# Substitutions in a minibinder against a Variovorax SMI1/KNR4 family protein

The target was an SMI1/KNR4 family protein from Variovorax, possibly a single domain of it, and the binder was an 81-residue minibinder.

Target sequence: MQIIVSSLEDVGFLRADVADAAAGLTRLGIATDSQMGSFYLRYDGPLSSENTGFVLLDVAGARPQESIEASTALVRRKFGWPERYVVLTSFLGGGVMVYDISTEQVYGVDFEGGDALLKNGQLEPRYPSFLEFLRFFFGDASAIV

Starting binder: MKLRRVYYRRPEEVDKNDIEDIAEYIADRYVGVAAILSPEEVVEFMRDDIADFLRDVGSDVDLDEAAREAERILREKLRRR

In silico complex, binder last:
Amino acid sequence: MQIIVSSLEDVGFLRADVADAAAGLTRLGIATDSQMGSFYLRYDGPLSSENTGFVLLDVAGARPQESIEASTALVRRKFGWPERYVVLTSFLGGGVMVYDISTEQVYGVDFEGGDALLKNGQLEPRYPSFLEFLRFFFGDASAIV
Amino acid sequence: MKLRRVYYRRPEEVDKNDIEDIAEYIADRYVGVAAILSPEEVVEFMRDDIADFLRDVGSDVDLDEAAREAERILREKLRRR
């Protein structure tokens, strides 16, 4: 499945330092040919969009900056989440978007019980794939495939 | 749709010999997560992050002093938001 967000190329969100991103993906256990891996090897973050109010985090970054790796370590420490789950977004509005490494599904997790449901395997995904989450995040980017 | 970069300070931009600079760098990470951590967890997690940072950059600044300064800075930032 192709990465479909062409506006990122035009406005300079192309990743310059692939090595840091690849190392971060490897530490998280994310395959470079997955939807998430393919995206972060080409494009960098962090990004905000008017459409969502979320910040989509960058994968690569030195600790302790806000990044997918750092945010994931924090929720694993706080909530004991299984390693298949990684945090994609900043902590805004009492919730986060979470990527499942094994299925590429994305969950919307509130911290008023959703954290326990995710941990116990009882939460339903909000998006069937990372690319569908990106369509939500970027709004009309799907028209460019 | 409007896309904007969000700019976070990079660790290379932090003065590893300046306790207040290190403390502010760490405290900034915790402004957004203070809602999901207890006050005790925030203190514990920031202290551990400071210790990791000092080790990673080879800084000799005092951990207890940096942690105290991070708590002060975070409290100030949370009061203003």

The site on the target included a strand edge around Ser48, a loop from Ala62 to Glu66, a helix bearing Leu74, Arg77 and Lys78, and an aromatic patch of Phe79, Phe91 and Phe111. All structures and changes in binding came from computation, not experiment. Each design was compared with the template, the best design up to that point.

## Design 1: Y25R

Y25R sharply decreased predicted affinity. Tyr25, in the binder's first helix, had rested against target Pro64, and the arginine variant could not be placed with confidence. Aromatic rings stack well on proline, which a flexible, charged chain may have failed to reproduce.

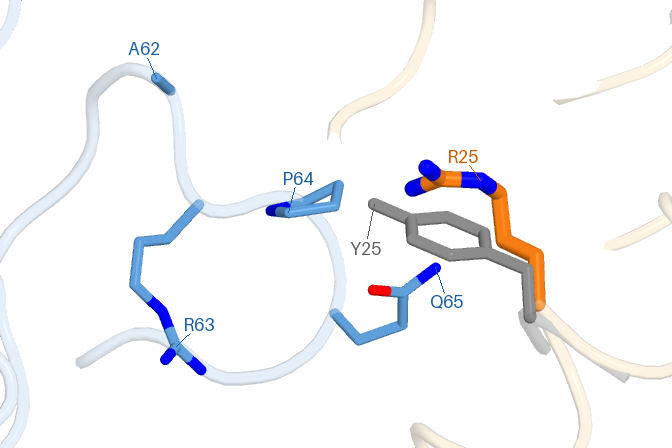
Y25R beside target Arg63, Pro64 and Gln65, with the old side chain gray, the new one orange and target residues blue. These views use one predicted model apiece and draw its polar contacts as dashes; some don't hold up in repeat predictions, and the text doesn't count them.

## Design 2: E41F+E44F

E41F+E44F was computed to be unfavorable. These glutamates in the binder's second helix had formed salt bridges, Glu41 with target Lys78 and Glu44 with target Arg77. No reliable pose emerged, but removing acidic partners from a basic surface was a plausible cause.

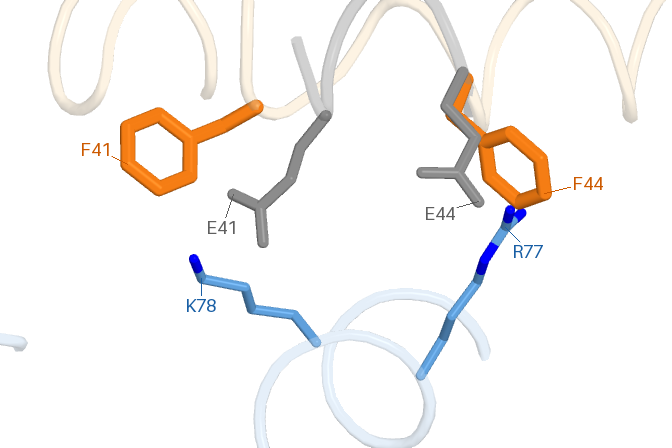
E41F+E44F laid onto the template's pose, near target Arg77 and Lys78.

## Design 3: V6R

V6R left predicted affinity about the same and was not kept. Just past the binder's strand, arginine preserved valine's backbone hydrogen bond to target Pro46 and its contact with target Pro46 and Val55. Its aliphatic stem probably stood in for valine.

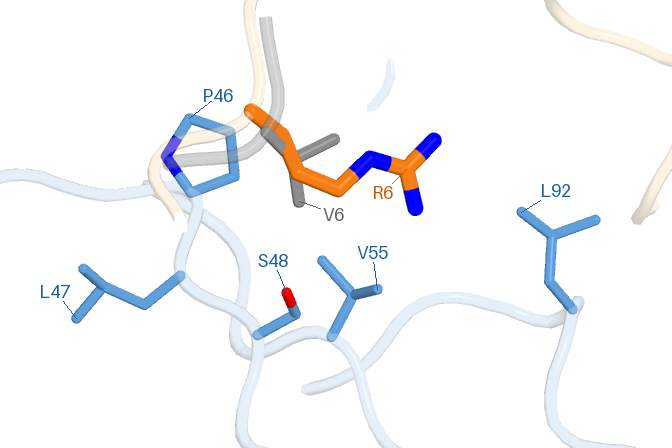
V6R near target Pro46, Ser48 and Val55.

## Design 4: Y25K+E41S

With Y25K+E41S, the modelled interaction got weaker. The pair removed the ring lying on target Pro64 and the acid paired with target Lys78. The resulting pose was uncertain, and either loss could have mattered.

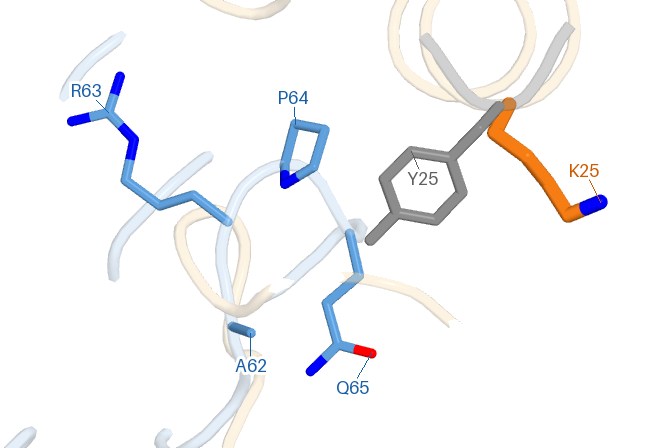
Y25K laid onto the template's pose, near target Arg63, Pro64 and Gln65.

## Design 5: R5G

R5G was expected to reduce affinity. From the binder's strand, Arg5 had reached the target through a salt bridge to Asp44, a hydrogen bond to the Gly12 backbone and contact with Phe13. Glycine only grazed target Phe13 and Pro46, and new contacts from binder Arg4 and Arg29 apparently did not compensate.

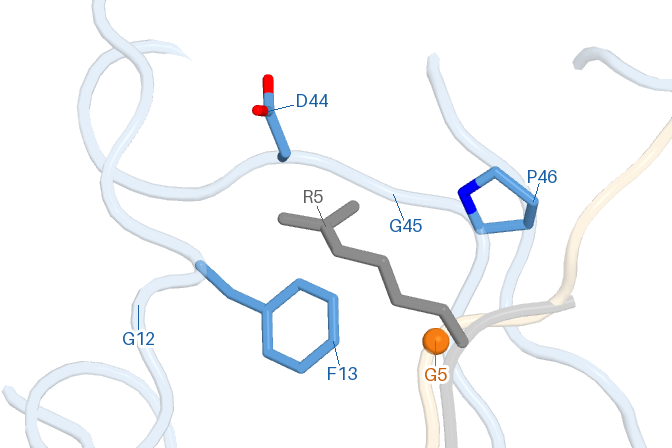
R5G near target Gly12, Phe13 and Asp44.

## Design 6: R29G

R29G increased predicted affinity and became the template. Arg29, in the first helix, had touched target Pro64 and hydrogen-bonded to the backbone of target Pro64 and Ala70. Glycine made little contact itself, but binder Tyr25 gained a backbone hydrogen bond to target Arg63, while binder Tyr30 and Val33 met target Pro64 and Gln65, respectively. Removing the long side chain probably let the helix settle against the loop.

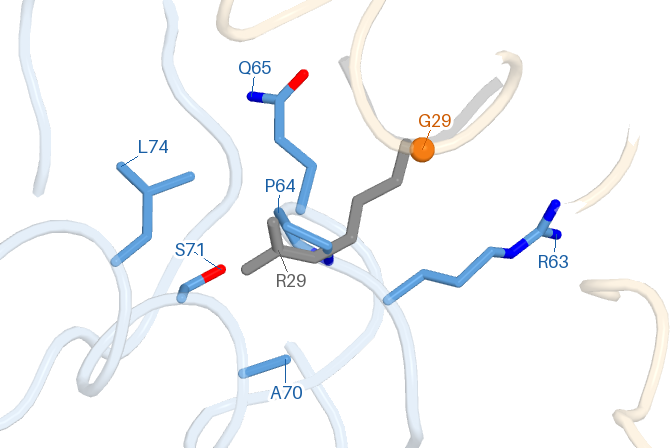
R29G near target Pro64, Gln65 and Ala70.

## Design 7: R9A+V33N

R9A+V33N was far inferior by the score. Binder loop position 9 was peripheral with either side chain. In the first helix, Asn33 still met target Leu74 and Phe91, setting a polar amide against the hydrophobic surface that valine had covered. That mismatch seemed the likelier cause, although it was not tested alone.

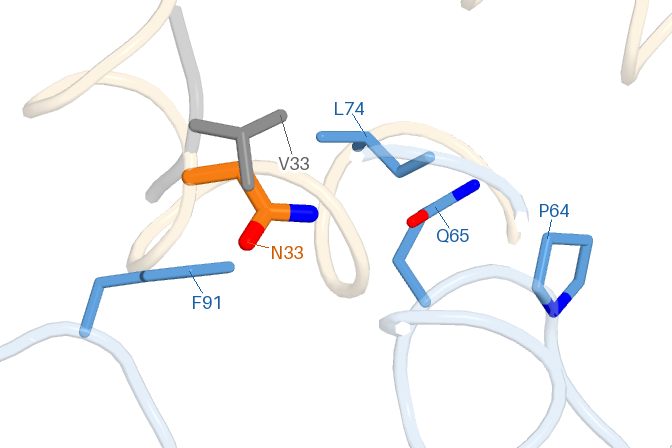
V33N near target Leu74 and Phe91.

## Design 8: M1W

M1W was computed to be roughly neutral, and the template stood. The binder's terminal methionine had lain against target Phe138, which tryptophan only brushed. The larger ring apparently found no pocket to fill.

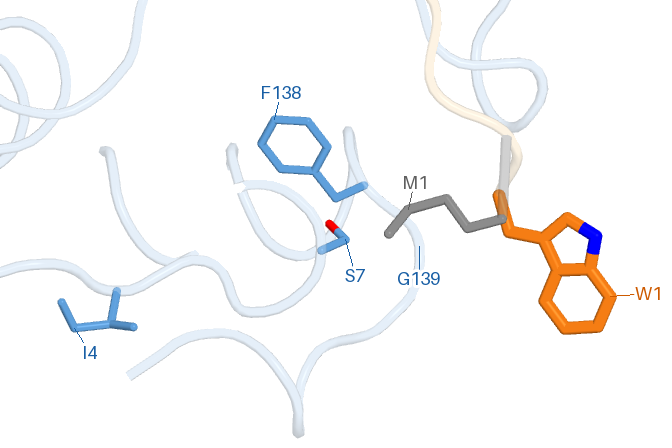
M1W near target Ser7 and Phe138.

## Design 9: D49G

Predicted affinity hardly moved with D49G, which was not retained. This second-helix position lay at the rim, skimming target Pro64 as aspartate and target Ala62 as glycine. Contacts shifted elsewhere, including a new backbone hydrogen bond between binder Gly29 and target Gln65, without net benefit.

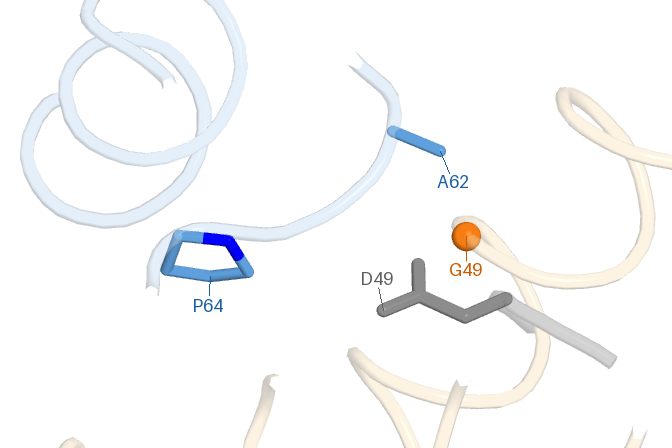
D49G near target Ala62 and Pro64.

## Design 10: G29Y+I36Y

G29Y+I36Y made the modelled interaction much weaker. Tyr29 reached target Gln65 and Leu74, but the loop contacts that binder Tyr30 and Val33 had gained with glycine disappeared. Further along the helix, Ile36 had fitted among target Phe79, Phe91 and Phe111; tyrosine lost Phe79 while hydrogen-bonding to the backbone of target Gly94. Excess bulk at either position could have spoiled the fit.

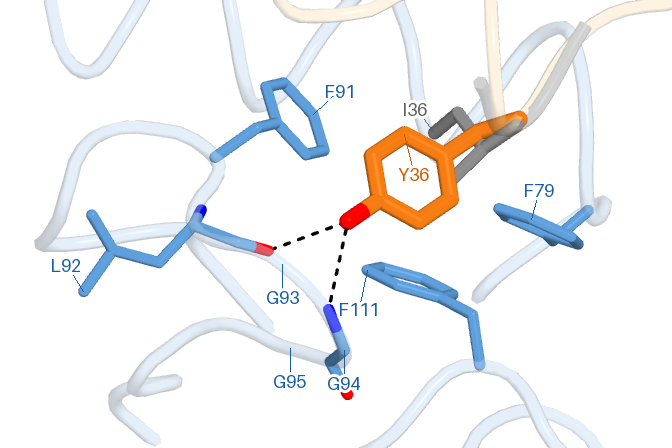
I36Y near target Phe79, Phe91, Gly94 and Phe111.

## Design 11: V6E+G29R

V6E+G29R decreased predicted affinity. Glu6 kept the backbone bond to target Pro46 and added a hydrogen bond to target Ser48, though it brought charge near target Val55. With arginine back at 29, the neighboring contacts gained in design 6 were lost. This again suggested crowding, but a cost from glutamate could not be excluded.

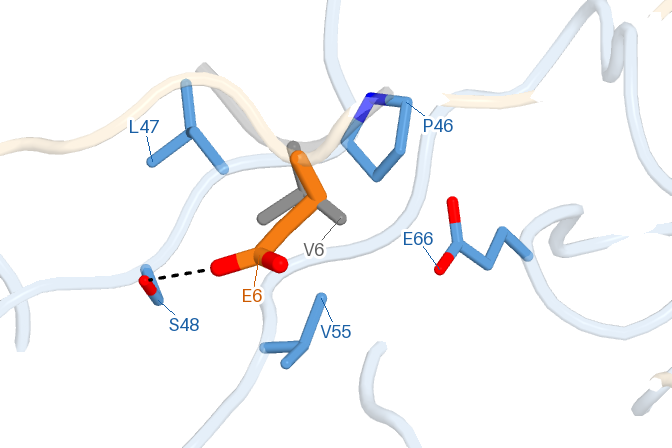
V6E near target Pro46, Ser48 and Val55.

## Design 12: R5V+G29F

R5V+G29F was inferior by the score. Val5 retained contact with target Phe13 but lost arginine's polar bonds to target Gly12 and Asp44. Phe29 spread across the target loop from Arg63 to Glu66, while binder Tyr25 lost its hold on target Arg63. Both substitutions offered plausible explanations.

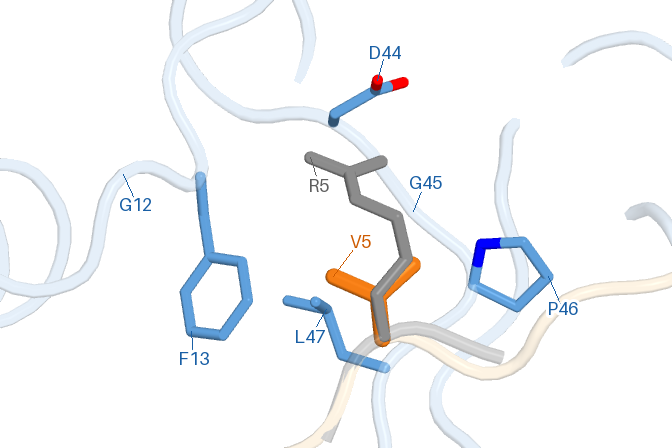
R5V near target Gly12, Phe13 and Asp44.

## Design 13: L3I+V6I

L3I+V6I was expected to enhance affinity, and both substitutions joined R29G in the template. On the binder's strand, Ile3 kept target Ser49 and Phe138 and exchanged target Phe13 for Leu47 and Phe137. Ile6 kept valine's partners, and binder Arg5 gained a hydrogen bond to the backbone of target Gly45. Better hydrophobic filling may have seated the strand, but neither substitution could be credited alone.

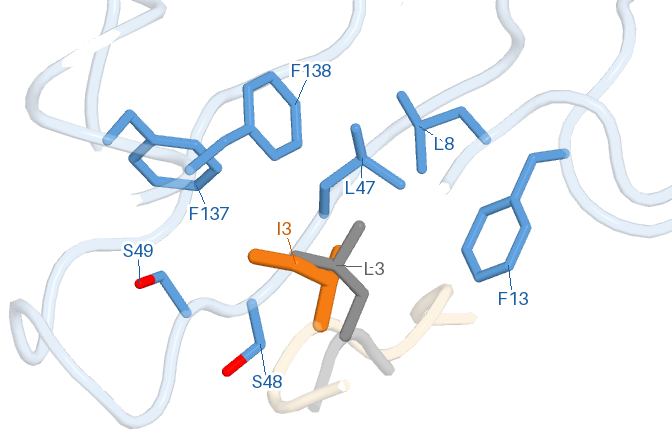
L3I near target Leu47, Phe137 and Phe138.

## Design 14: F45Q

F45Q was computed to be strongly unfavorable. Phe45, in the binder's second helix, had covered target Leu74 and Arg77. Glutamine hydrogen-bonded to that arginine, but the ring's packing was gone, as was the salt bridge from binder Glu44. The polar bond appeared to be a poor replacement for hydrophobic burial.

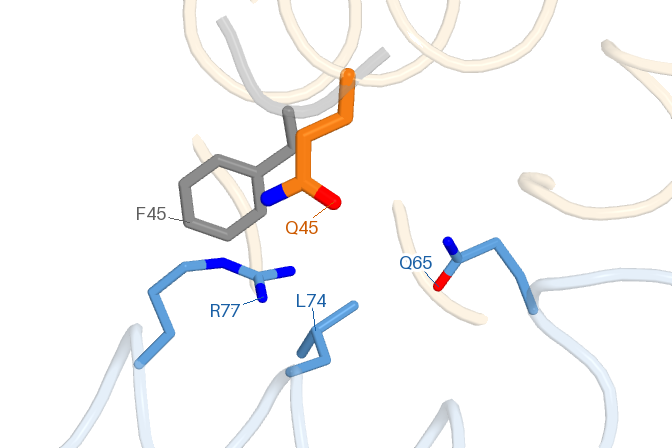
F45Q near target Leu74 and Arg77.

## Design 15: K2L

K2L left the modelled interaction essentially unchanged and was set aside. Near the binder's N-terminus, leucine gave up lysine's salt bridge to target Glu50 but preserved the backbone hydrogen bond to it. The charge pair probably contributed little.

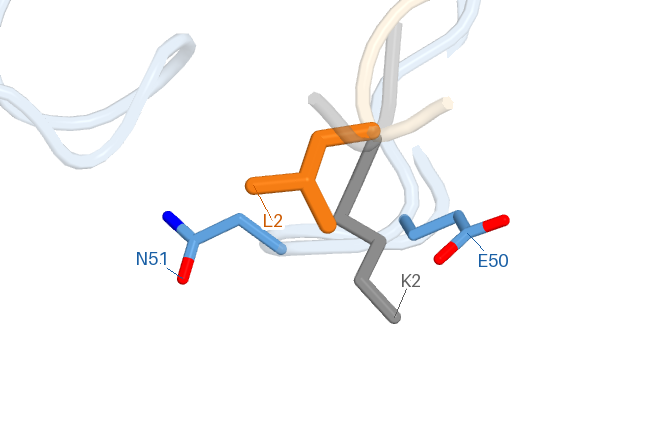
K2L near target Glu50 and Asn51.

## Design 16: G32D

The modelled interaction got stronger with G32D, which was carried forward. Gly32, in the first helix, had scarcely reached the target. Aspartate hydrogen-bonded to target Gln65 and Ser90 and lay against target Phe91 and Leu92, while binder Tyr8, Gly29 and Val33 gained contacts with the target's Pro64 and Gln65 loop segment. A short hydrogen-bond acceptor seemed well suited to bridging these target loops.

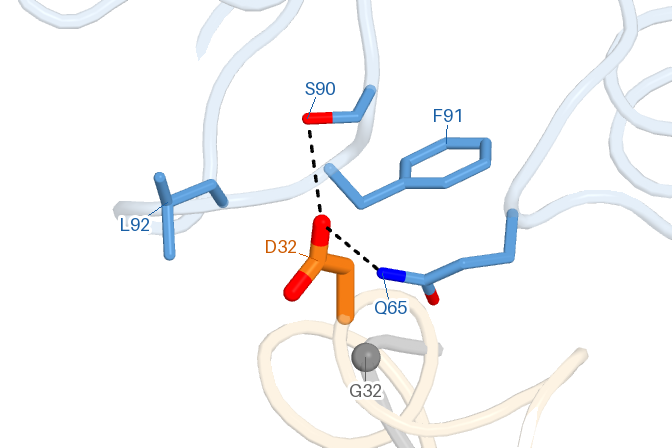
G32D near target Gln65, Ser90, Phe91 and Leu92.

## Design 17: K2H+D28F

K2H+D28F was expected to reduce affinity. His2 kept the backbone bond to target Glu50, and first-helix position 28 remained at the fringe of target Arg63 and Gln65. Binder Val33 lost contact with target Pro64, but other contacts formed, so the interface gave no clear explanation.

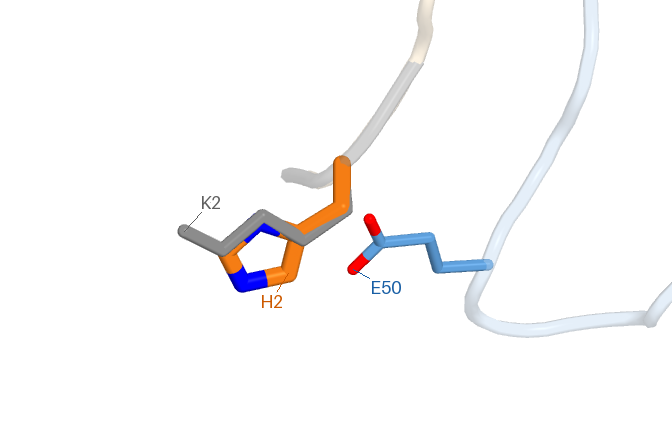
K2H near target Glu50.

## Design 18: R5M

Predicted affinity decreased with R5M. Methionine lay against target Phe13, Asp44 and Leu47 but lacked arginine's salt bridge to Asp44 and hydrogen bond to target Gly12. Together with the glycine and valine variants, this suggested that packing alone could not replace the guanidinium group.

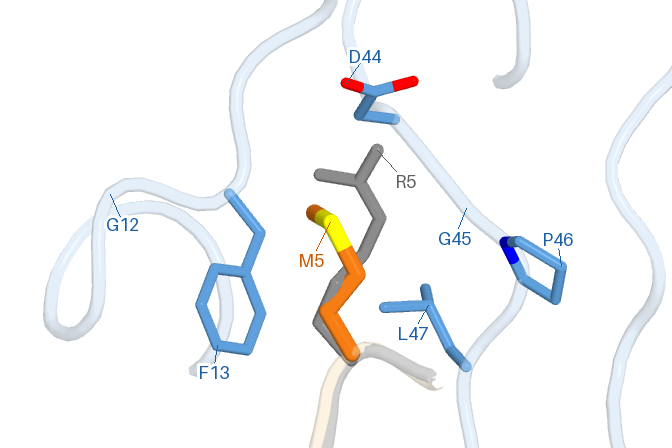
R5M near target Gly12, Phe13, Asp44 and Leu47.

## Final design: L3I+V6I+R29G+G32D

The best design carried L3I+V6I+R29G+G32D. Its predicted affinity was far above that of the starting binder, and its interface was modelled with confidence.

Final binder: MKIRRIYYRRPEEVDKNDIEDIAEYIADGYVDVAAILSPEEVVEFMRDDIADFLRDVGSDVDLDEAAREAERILREKLRRR

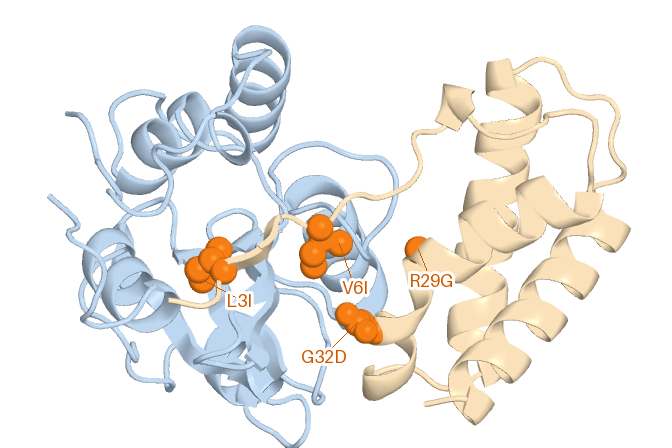
The final complex, with the target pale blue, the binder pale orange and the L3I+V6I+R29G+G32D positions as orange spheres.

## What the predictions favored

Along the target's strand edge, the predictions favored backbone pairing from binder positions 2, 4 and 6, with isoleucines at 3 and 6, tested only together. Arginine was preferred at 5, where it engaged target Gly12, Phe13 and Asp44. Positions 1, 2, 6 and 49 each tolerated the single substitution tried alone.

In the binder's first helix, they favored aromatic Tyr25 and minimal Gly29 against the target loop, and Asp32 between target Gln65 and Ser90. Compact hydrophobic Val33 and Ile36 covered target Leu74 and the aromatic patch. In the second helix, they favored Phe45 over target Leu74, with acids at 41, 44 and 48 facing target Arg77 and Lys78, although 48 was never varied.

The predictions argued against removing binder Arg5, placing a basic residue at 25 or making 45 polar. Bulk at 29 was also disfavored, even when it made contacts of its own. Paired substitutions gave less certain warnings against a polar residue at 33, a large ring at 36 and loss of the second helix's salt bridges.